Side-chain swaps in a minibinder against a Sphingomonas DOMON-like protein

A tryptophan on the face of a β-sheet is the landmark of this site on a DOMON-like domain-containing protein from Sphingomonas. Around it lie hydrophobic side chains and several acidic ones. The binder is a helical miniprotein of 65 residues. All structures and changes in binding described here come from computation, not measurement.

Target sequence: MHFQLKPHPESPPDDREMTIEVWLDRWPDGRAELSYHLHADTGRILLPSGPARGRADELWRTTCFELFLQDTRGYREYNFAPSGAWAAYAFDGYRSGLGALEPEHHPQIGADDLGDSLIVDVIIDLAGERRFGLSAVIEEVSGTKSYWALAHPPGRPDFHHDACFAATLPPIEQP

Starting binder: MAERLRARGRVSAREAFLEYARDEYGDGSPAAIKEHKDAYELFIILKHEERSAIRAYELLRELMR

The two are predicted to dock like this:
Amino acid sequence: MHFQLKPHPESPPDDREMTIEVWLDRWPDGRAELSYHLHADTGRILLPSGPARGRADELWRTTCFELFLQDTRGYREYNFAPSGAWAAYAFDGYRSGLGALEPEHHPQIGADDLGDSLIVDVIIDLAGERRFGLSAVIEEVSGTKSYWALAHPPGRPDFHHDACFAATLPPIEQP
Amino acid sequence: MAERLRARGRVSAREAFLEYARDEYGDGSPAAIKEHKDAYELFIILKHEERSAIRAYELLRELMR
């Protein structure tokens, strides 16, 4: 599957040529591969060198890629930093019942700064056919933050809004 | 050679491209991704379209002749 993220109209990037694409593939074993492509001069982007690999909170304060996954009792939020740090949270309703989610297998993250683009690859355990949202926070060295998603509800950027869960995970298919 | 990819089962586009770079450029380290970024970007597209690392490897080799 291939997606274009849309910048929030009230929080556009300073680099007006910036784009974000995402590729998603479901594997027969139930894992998913996500490839986030940020097309921009990466010299103008804040790319955090930390926190190092492992779980960390508040990754969304700067450049960060995100996955929101509908659950039977609310939703999950995953954050993936270019440093290889990640976070996972569970909610039992819109911004409610926040708890840390400890996945059985940690997200595997690879990041490559190519100068004219940044590619962040994520392998993660995903199950079932679920609605999901893709999003990103991009901070530029200028201090501007832009907010990117599949869809934006009216008002301020809000990735937790149900309208942002604008795609459905494909079934696990044999080739 | 795609034989190592066939033996590993499912791998990421990144991992598969490093095997391609090892075979075709003599450097399977992450540095090869930056040096050959256009090939890597194309490989990601091919792998997601083909849903097969082996098929993407073969197509990229043909296209980059």
């Amino acid at each position: 599957m291939h997606f274009q993220l849309k910048p929030h109209p009230e929080s556009p990037p300073d680099d007006r040529e910036m784009t974000i694409e995402v590729w998603l593939d479901r594997w027969p074993d139930g894992r998913a591969e996500l490839s986030y492509h940020l097309h921009a001069d990466t010299g103008r982007i804040l790319l955090p060198s930390g926190p190092a690999r492992g779980r960390a909170d508040e990754l969304w304060r700067t450049t960060c890629f995100e996955l929101f996954l509908q659950d039977t009792r609310g939703y999950r939020e995953y954050n993936f930093a270019p440093s290889g740090a990640w976070a996972a949270y569970a909610f039992d309703g819109y911004r409610s019942g926040l708890g840390a989610l400890e996945p059985e297998h940690h997200p595997q993250i690879g990041a490559d700064d190519l100068g004219d683009s940044l590619i962040v690859d994520v392998i993660i355990d995903l199950a079932g056919e679920r609605r999901f949202g893709l999003s990103a926070v991009i901070e530029e060295v200028s201090g501007t933050k832009s907010y990117w998603a599949l869809a934006h509800p009216p008002g301020r950027p809000d990735f937790h809004h149900d309208a942002c869960f604008a795609a459905t995970l494909p079934p696990i298919e044999q080739p | 050679m795609a034989e190592r990819l066939r033996a590993r089962g499912r791998v990421s586009a990144r991992e598969a491209f490093l095997e391609y770079a090892r075979d075709e450029y003599g450097d399977g380290s992450p540095a090869a991704i930056k040096e050959h970024k256009d090939a890597y970007e194309l490989f990601i597209i091919l792998k997601h379209e083909e849903r097969s690392a082996i098929r993407a490897y073969e197509l990229l080799r043909e296209l980059m002749r």

The binder's fourth helix initially lies across the sheet, with its Ile45 and His48 against target Trp23. Each candidate is made from the incumbent, the best design so far, and compared with it.

(1) If E15D and K37R are introduced, the predicted verdict for binding is impairment. Binder position 15 has no steady contact either way, and Arg37 reproduces the lysine's interactions with target Leu114 and Asp116. Binder His48 even gains a hydrogen bond to the backbone of target Met1, so the contacts do not explain the decline.

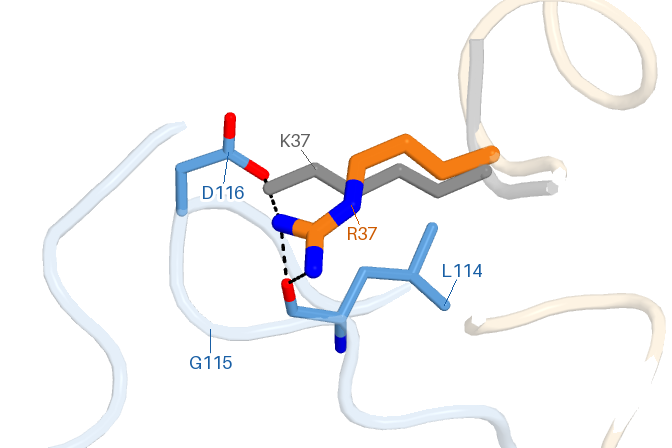
K37R beside target Leu114, Gly115 and Asp116, with the old side chain gray, the new one orange and target residues blue. Throughout, dashed lines are the polar contacts of just the one model drawn; the description keeps to bonds found in a majority of the models.

(2) The candidate bearing R14F and E41F is predicted to engage the target far less tightly than the incumbent. No reliable pose emerges. Phenylalanine can replace neither binder Arg14's salt bridge to target Asp112 nor binder Glu41's hydrogen bond to target Ser117, which may explain the loss.

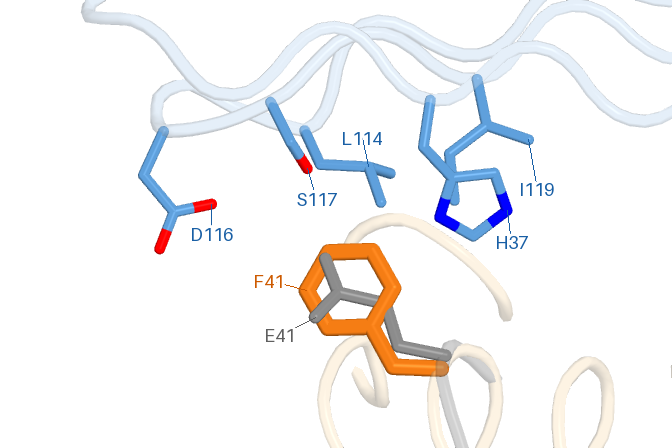
E41F, laid onto the earlier pose, near target His37, Asp116, Ser117 and Ile119.

(3) With A13G and K34R, predicted binding improves. Binder Gly13 keeps the backbone hydrogen bond to target Glu33. Where Lys34 only grazed the target, the longer Arg34 hydrogen-bonds to the backbone of target Asp113. Binder Tyr40 gains a bond to target Asp112, and binder Glu41 leaves the like-charged target Asp116 for His39 and Ile119. The arginine is a plausible contributor, though not tested alone. Both swaps are carried forward.

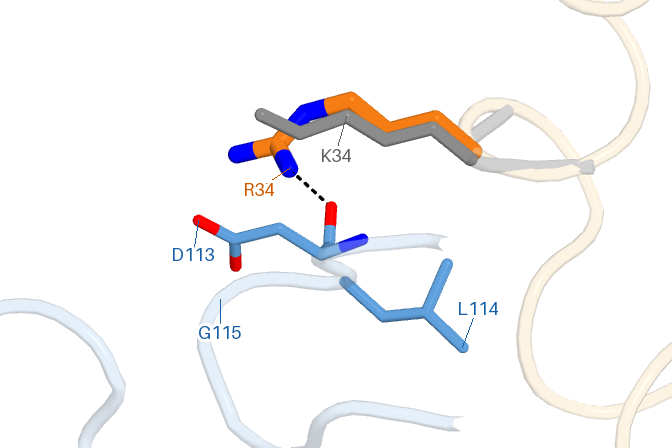
K34R beside target Asp113, Leu114 and Gly115.

(4) Benchmarked against the incumbent, the E41R and H48F candidate ranks about equally for predicted binding. Binder Arg41 trades contacts with target His39 and Ile119 for a salt bridge to Asp116 and a hydrogen bond to Ser117. Binder Phe48 still covers target Trp23 but forfeits the histidine's hydrogen bonds to Asp25 and Ser35. Gains and losses may cancel, and the incumbent stays.

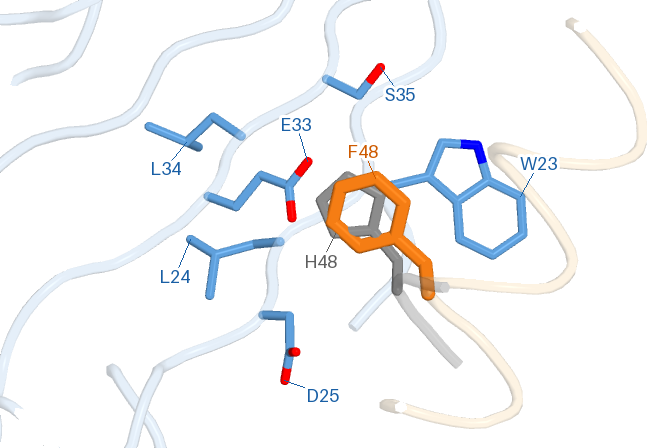
H48F among target Trp23, Leu24, Asp25, Glu33 and Ser35.

(5) If R10W, K37W, Y40L and H48N are introduced, the computed verdict is severe impairment. The complex cannot be modelled with confidence. The swaps remove binder Lys37's salt bridge to target Asp116, Tyr40's hydrogen-bonding hydroxyl and the ring that lay on target Trp23, and their effects cannot be separated.

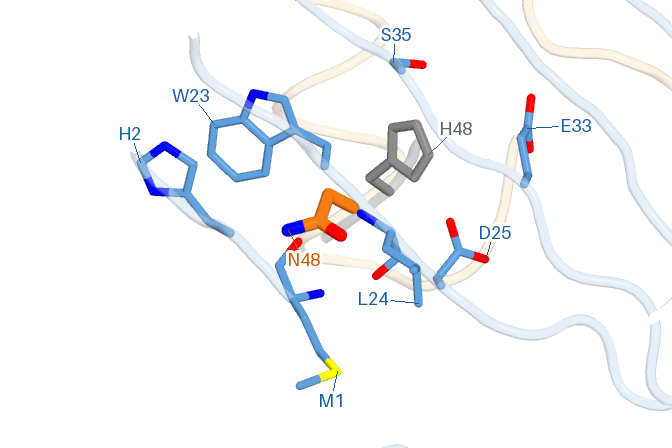
H48N, laid onto the earlier pose, near target Trp23, Asp25 and Ser35.

(6) The candidate bearing V11T, S12P, R14E and K37Y is expected to bind much less tightly. It docks differently, with binder Tyr37 on target Trp27 and Pro28, Thr11 on target Leu114, and Pro12 and Glu14 without steady partners. Losing the salt bridges to target Asp112 and Asp116 may have released the original pose.

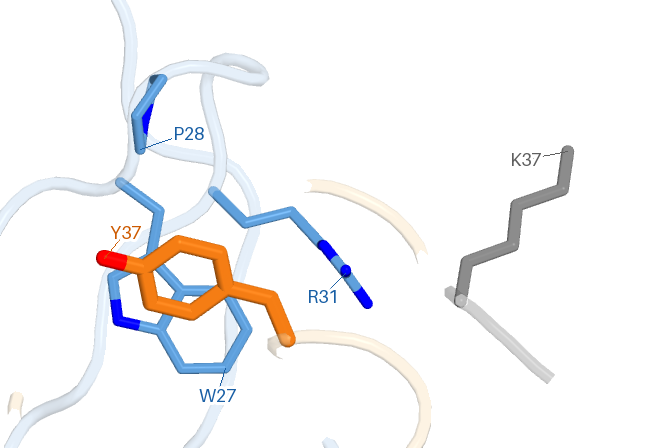
K37Y near target Trp27, Pro28 and Arg31, with the old binder laid onto the new pose.

(7) With H36Y and K47F, predicted binding is heavily compromised. Binder position 36 makes no steady contact before or after. Binder Lys47 formed a salt bridge with target Glu33, which Phe47 merely brushes, and packing on target Pro28, Ile123 and Leu34 lapses elsewhere. The missing charge pair is the likelier cause.

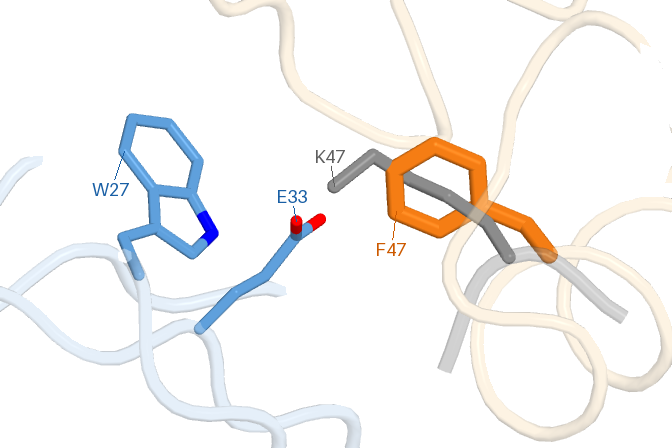
K47F near target Trp27 and Glu33.

(8) The S12L, Y40W, I45V and R51A candidate ranks far below the incumbent for predicted binding. Its placement is uncertain. Larger side chains at binder positions 12 and 40 may crowd target Ile123 and Ile119, while smaller ones at 45 and 51 offer less to target Trp23 and Asp25.

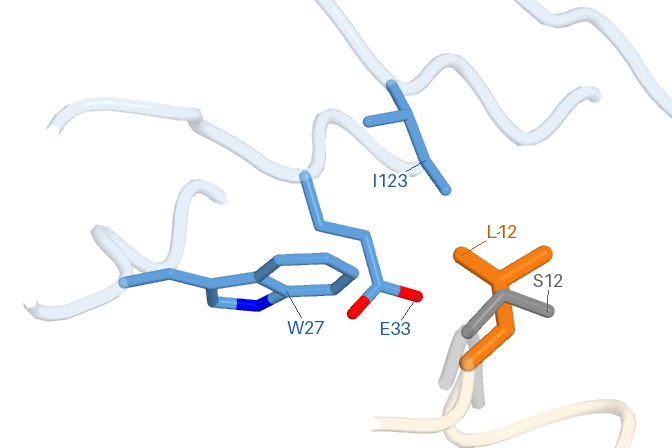
S12L near target Trp27, Glu33 and Ile123.

(9) If E41R, K47N, E49L and R51V are introduced, the modelled verdict is impairment. Binder Arg41 again pairs with target Asp116, and Leu49 settles on target Trp23. However, binder Asn47 reduces the salt bridge with target Glu33 to a hydrogen bond, and Val51 scarcely reaches target Asp25. Removing two positive charges from beside these acids may outweigh the gains.

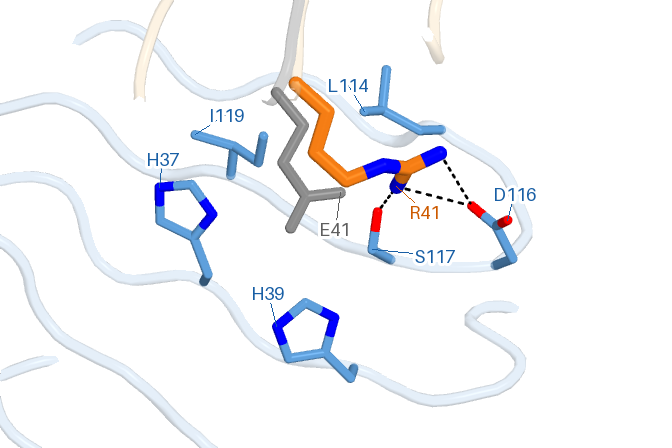
E41R near target His39, Asp116, Ser117 and Ile119.

(10) The candidate bearing I33L and R34L is predicted to hold the target far less tightly. No dependable pose is found. Leucine at binder position 34 cannot donate the arginine's hydrogen bond to the target Asp113 backbone, and the altered branching at 33 may disturb packing on target Asp112.

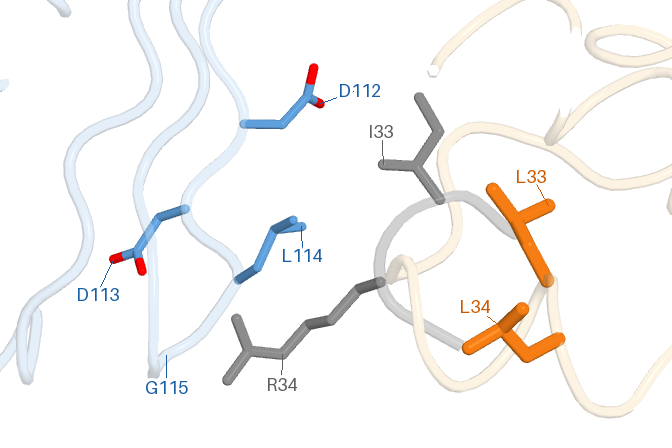
R34L and I33L, laid onto the earlier pose, beside target Asp112, Asp113 and Leu114.

(11) With R14Y, I44R, K47Y and R51K, predicted binding suffers greatly. The binder finds no convincing position. The tyrosines remove its salt bridges to target Asp112 and Glu33, and Arg44 puts a charge where isoleucine rested on target His37. Any of these could be responsible.

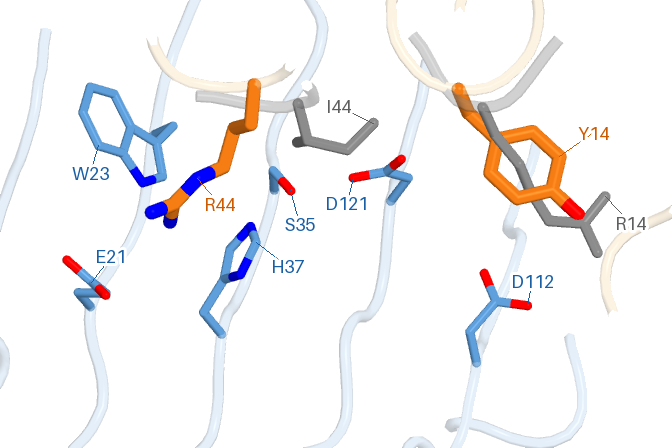
I44R and R14Y near target Trp23, His37, Asp112 and Asp121.

(12) Against the incumbent, the S12T, I33M, K37G and I45G candidate ranks much lower for computed binding. Its docking is unresolved. The glycines strip away side chains that met target Leu114, Asp116, Trp23 and His37, and may also loosen the binder's fourth helix, since glycine favors helices poorly.

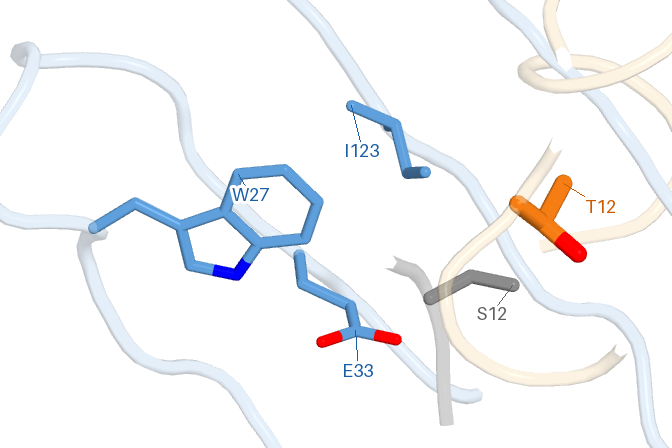
S12T, laid onto the earlier pose, near target Trp27, Glu33 and Ile123.

(13) If R34Y and R51K are introduced, the predicted verdict is marked impairment. The binder adopts another pose, with its Tyr34 on target Trp27 and Pro28, and its Lys51 lacking a steady partner. The two arginines, which met target Asp113 and Asp25, may help fix the binder's orientation.

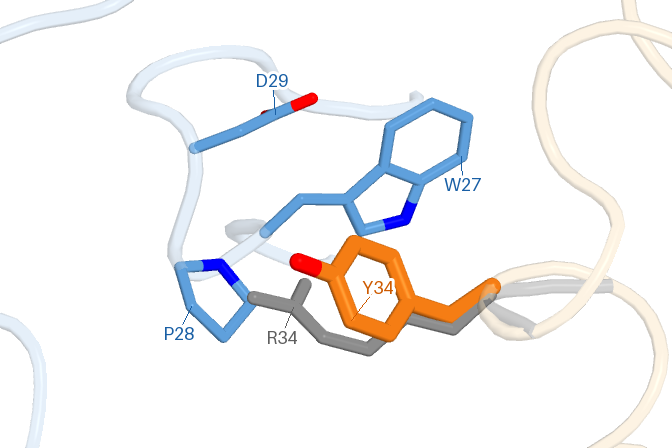
R34Y near target Trp27, Pro28 and Asp29, with the old binder laid onto the new pose.

(14) The candidate bearing E41V, H48F, Y57L and L63R is expected to engage the target far more weakly. No trustworthy complex results. Phe48 was tolerated in candidate 4, so suspicion falls on Val41, which cannot hydrogen-bond through its side chain, or on binder positions 57 and 63. These had no steady target contact but may support the fold.

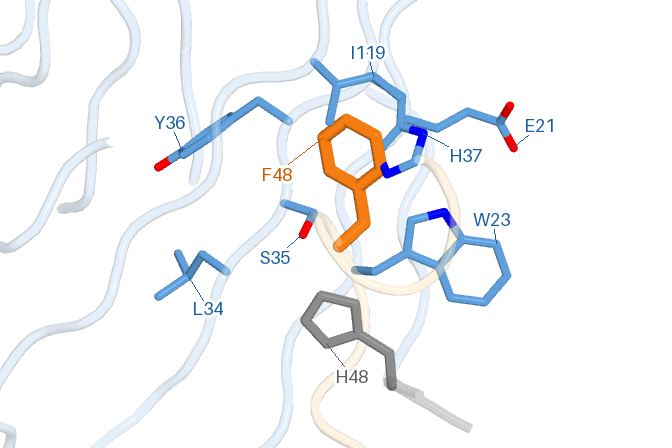
H48F, laid onto the earlier pose, near target Trp23, Ser35 and His37.

(15) With G13K and H48Y, modelled binding falls sharply. Binder Lys13 adds a salt bridge to target Asp121, but Tyr48 keeps only target Trp23 from the histidine's broad set of partners. Binder Glu41 also returns close to target Asp116. The tyrosine's hydroxyl may fit poorly, or the lysine may displace the binder.

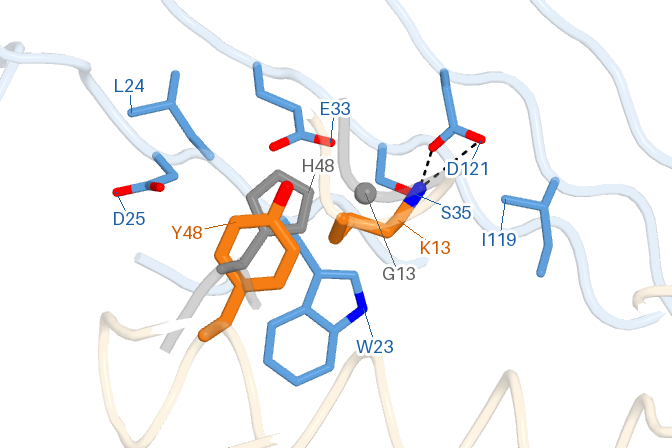
H48Y and G13K near target Trp23, Asp25, Glu33 and Asp121.

(16) Benchmarked against the incumbent, the G13A, E41R, I45K and H48F candidate ranks higher for predicted binding. Binder Arg41 and Phe48 repeat their contacts from candidate 4, so the difference lies with Ala13, Lys45 or their interplay with that pair. Alanine may steady its helix, while lysine keeps the packing on target Trp23 and adds positive charge facing an acidic surface. Binder Arg51 now forms a salt bridge with target Asp25 and a hydrogen bond to the target Arg26 backbone. All four swaps are carried forward.

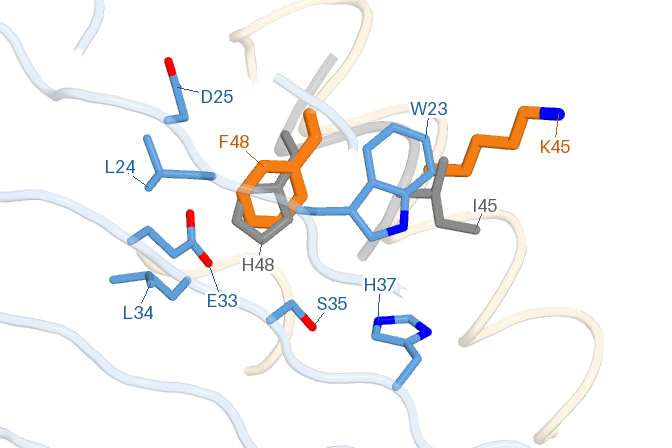
H48F and I45K near target Trp23, Asp25, Ser35 and His37.

(17) If S12E, R34L, R41A and I44L are introduced, the computed verdict is a large impairment. The pose becomes indeterminate. The binder loses the arginines that bonded to target Asp113, Asp116 and Ser117, and its new Glu12 may be repelled by target Glu33.

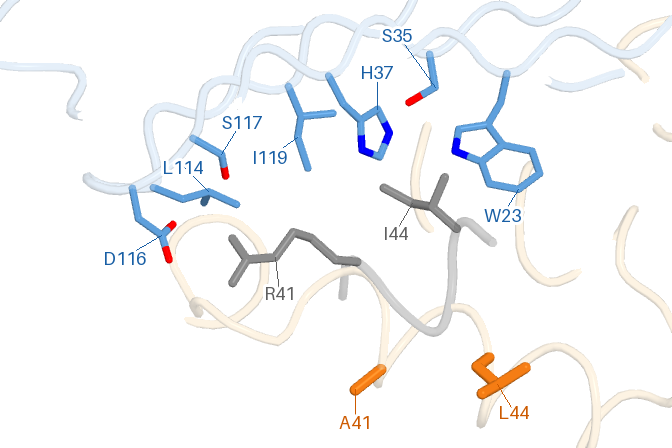
I44L and R41A, laid onto the earlier pose, near target His37, Asp116 and Ile119.

(18) The candidate bearing R41E and F48H is predicted to bind far less tightly than the incumbent. Binder Glu41 keeps the hydrogen bond to target Ser117 but faces Asp116 with a like charge, and His48 lacks the phenylalanine's packing on target Asp25 and Ser35. The Arg41 and Phe48 pair, neutral in candidate 4, thus appears to matter alongside Ala13 and Lys45.

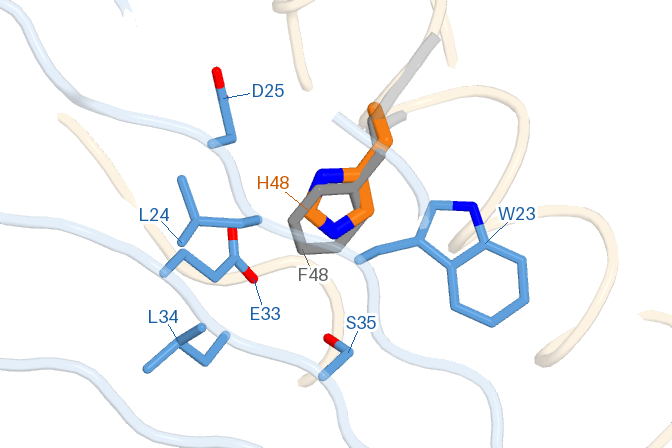
F48H among target Trp23, Leu24, Asp25, Glu33 and Ser35.

(19) With Y40I and K45L, predicted binding is strongly compromised. The pose shifts. Binder Leu45 still lies on target Trp23, but Ile40 loses the tyrosine's packing on target Ile119 and only skims Leu114. The missing ring is a plausible cause, although the lost charge at 45 may contribute.

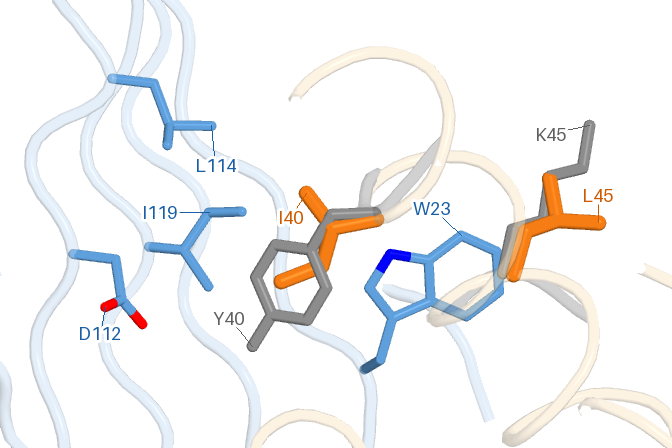
Y40I and K45L near target Trp23, Leu114 and Ile119.

The best design overall is candidate 16, which differs from the start by K34R, E41R, I45K and H48F. It is predicted to bind far better than the start, and its interface is modelled with confidence.

Final binder: MAERLRARGRVSAREAFLEYARDEYGDGSPAAIREHKDAYRLFIKLKFEERSAIRAYELLRELMR

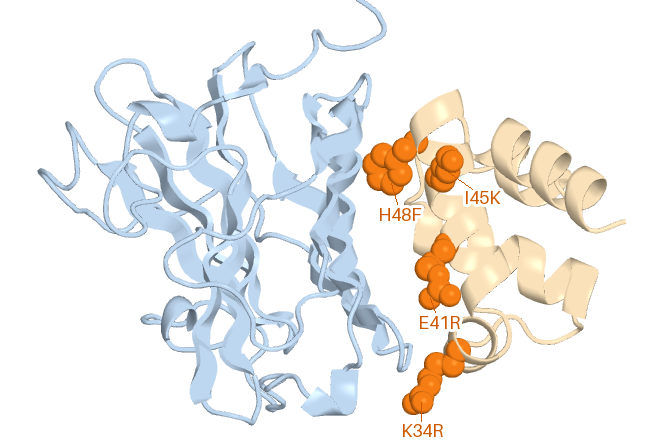
The final complex, with the target pale blue, the binder pale orange and side chains that differ from the start as orange spheres.

The predictions favor a binder that covers the sheet with well-fitted side chains and meets the surrounding acids with positive charge. At the center, they favor binder Phe48 and Lys45 on target Trp23, Ile44 on target His37 and Ile119, and the ring of Tyr40 on Ile119. At the rim, they favor long basic side chains: binder Arg14 for target Asp112, Arg34 for the Asp113 backbone, Lys37 and Arg41 for Asp116, Lys47 for Glu33, and Arg51 for Asp25 and Glu173. A small residue at binder position 13 suffices for the backbone bond to target Glu33.

The predictions disfavor replacing those basic residues with hydrophobic or acidic ones, exchanging Tyr40, enlarging Ser12, or putting tyrosine or asparagine at position 48. Every candidate combines several swaps, so these preferences are inferred from combinations and may depend on the neighboring residues.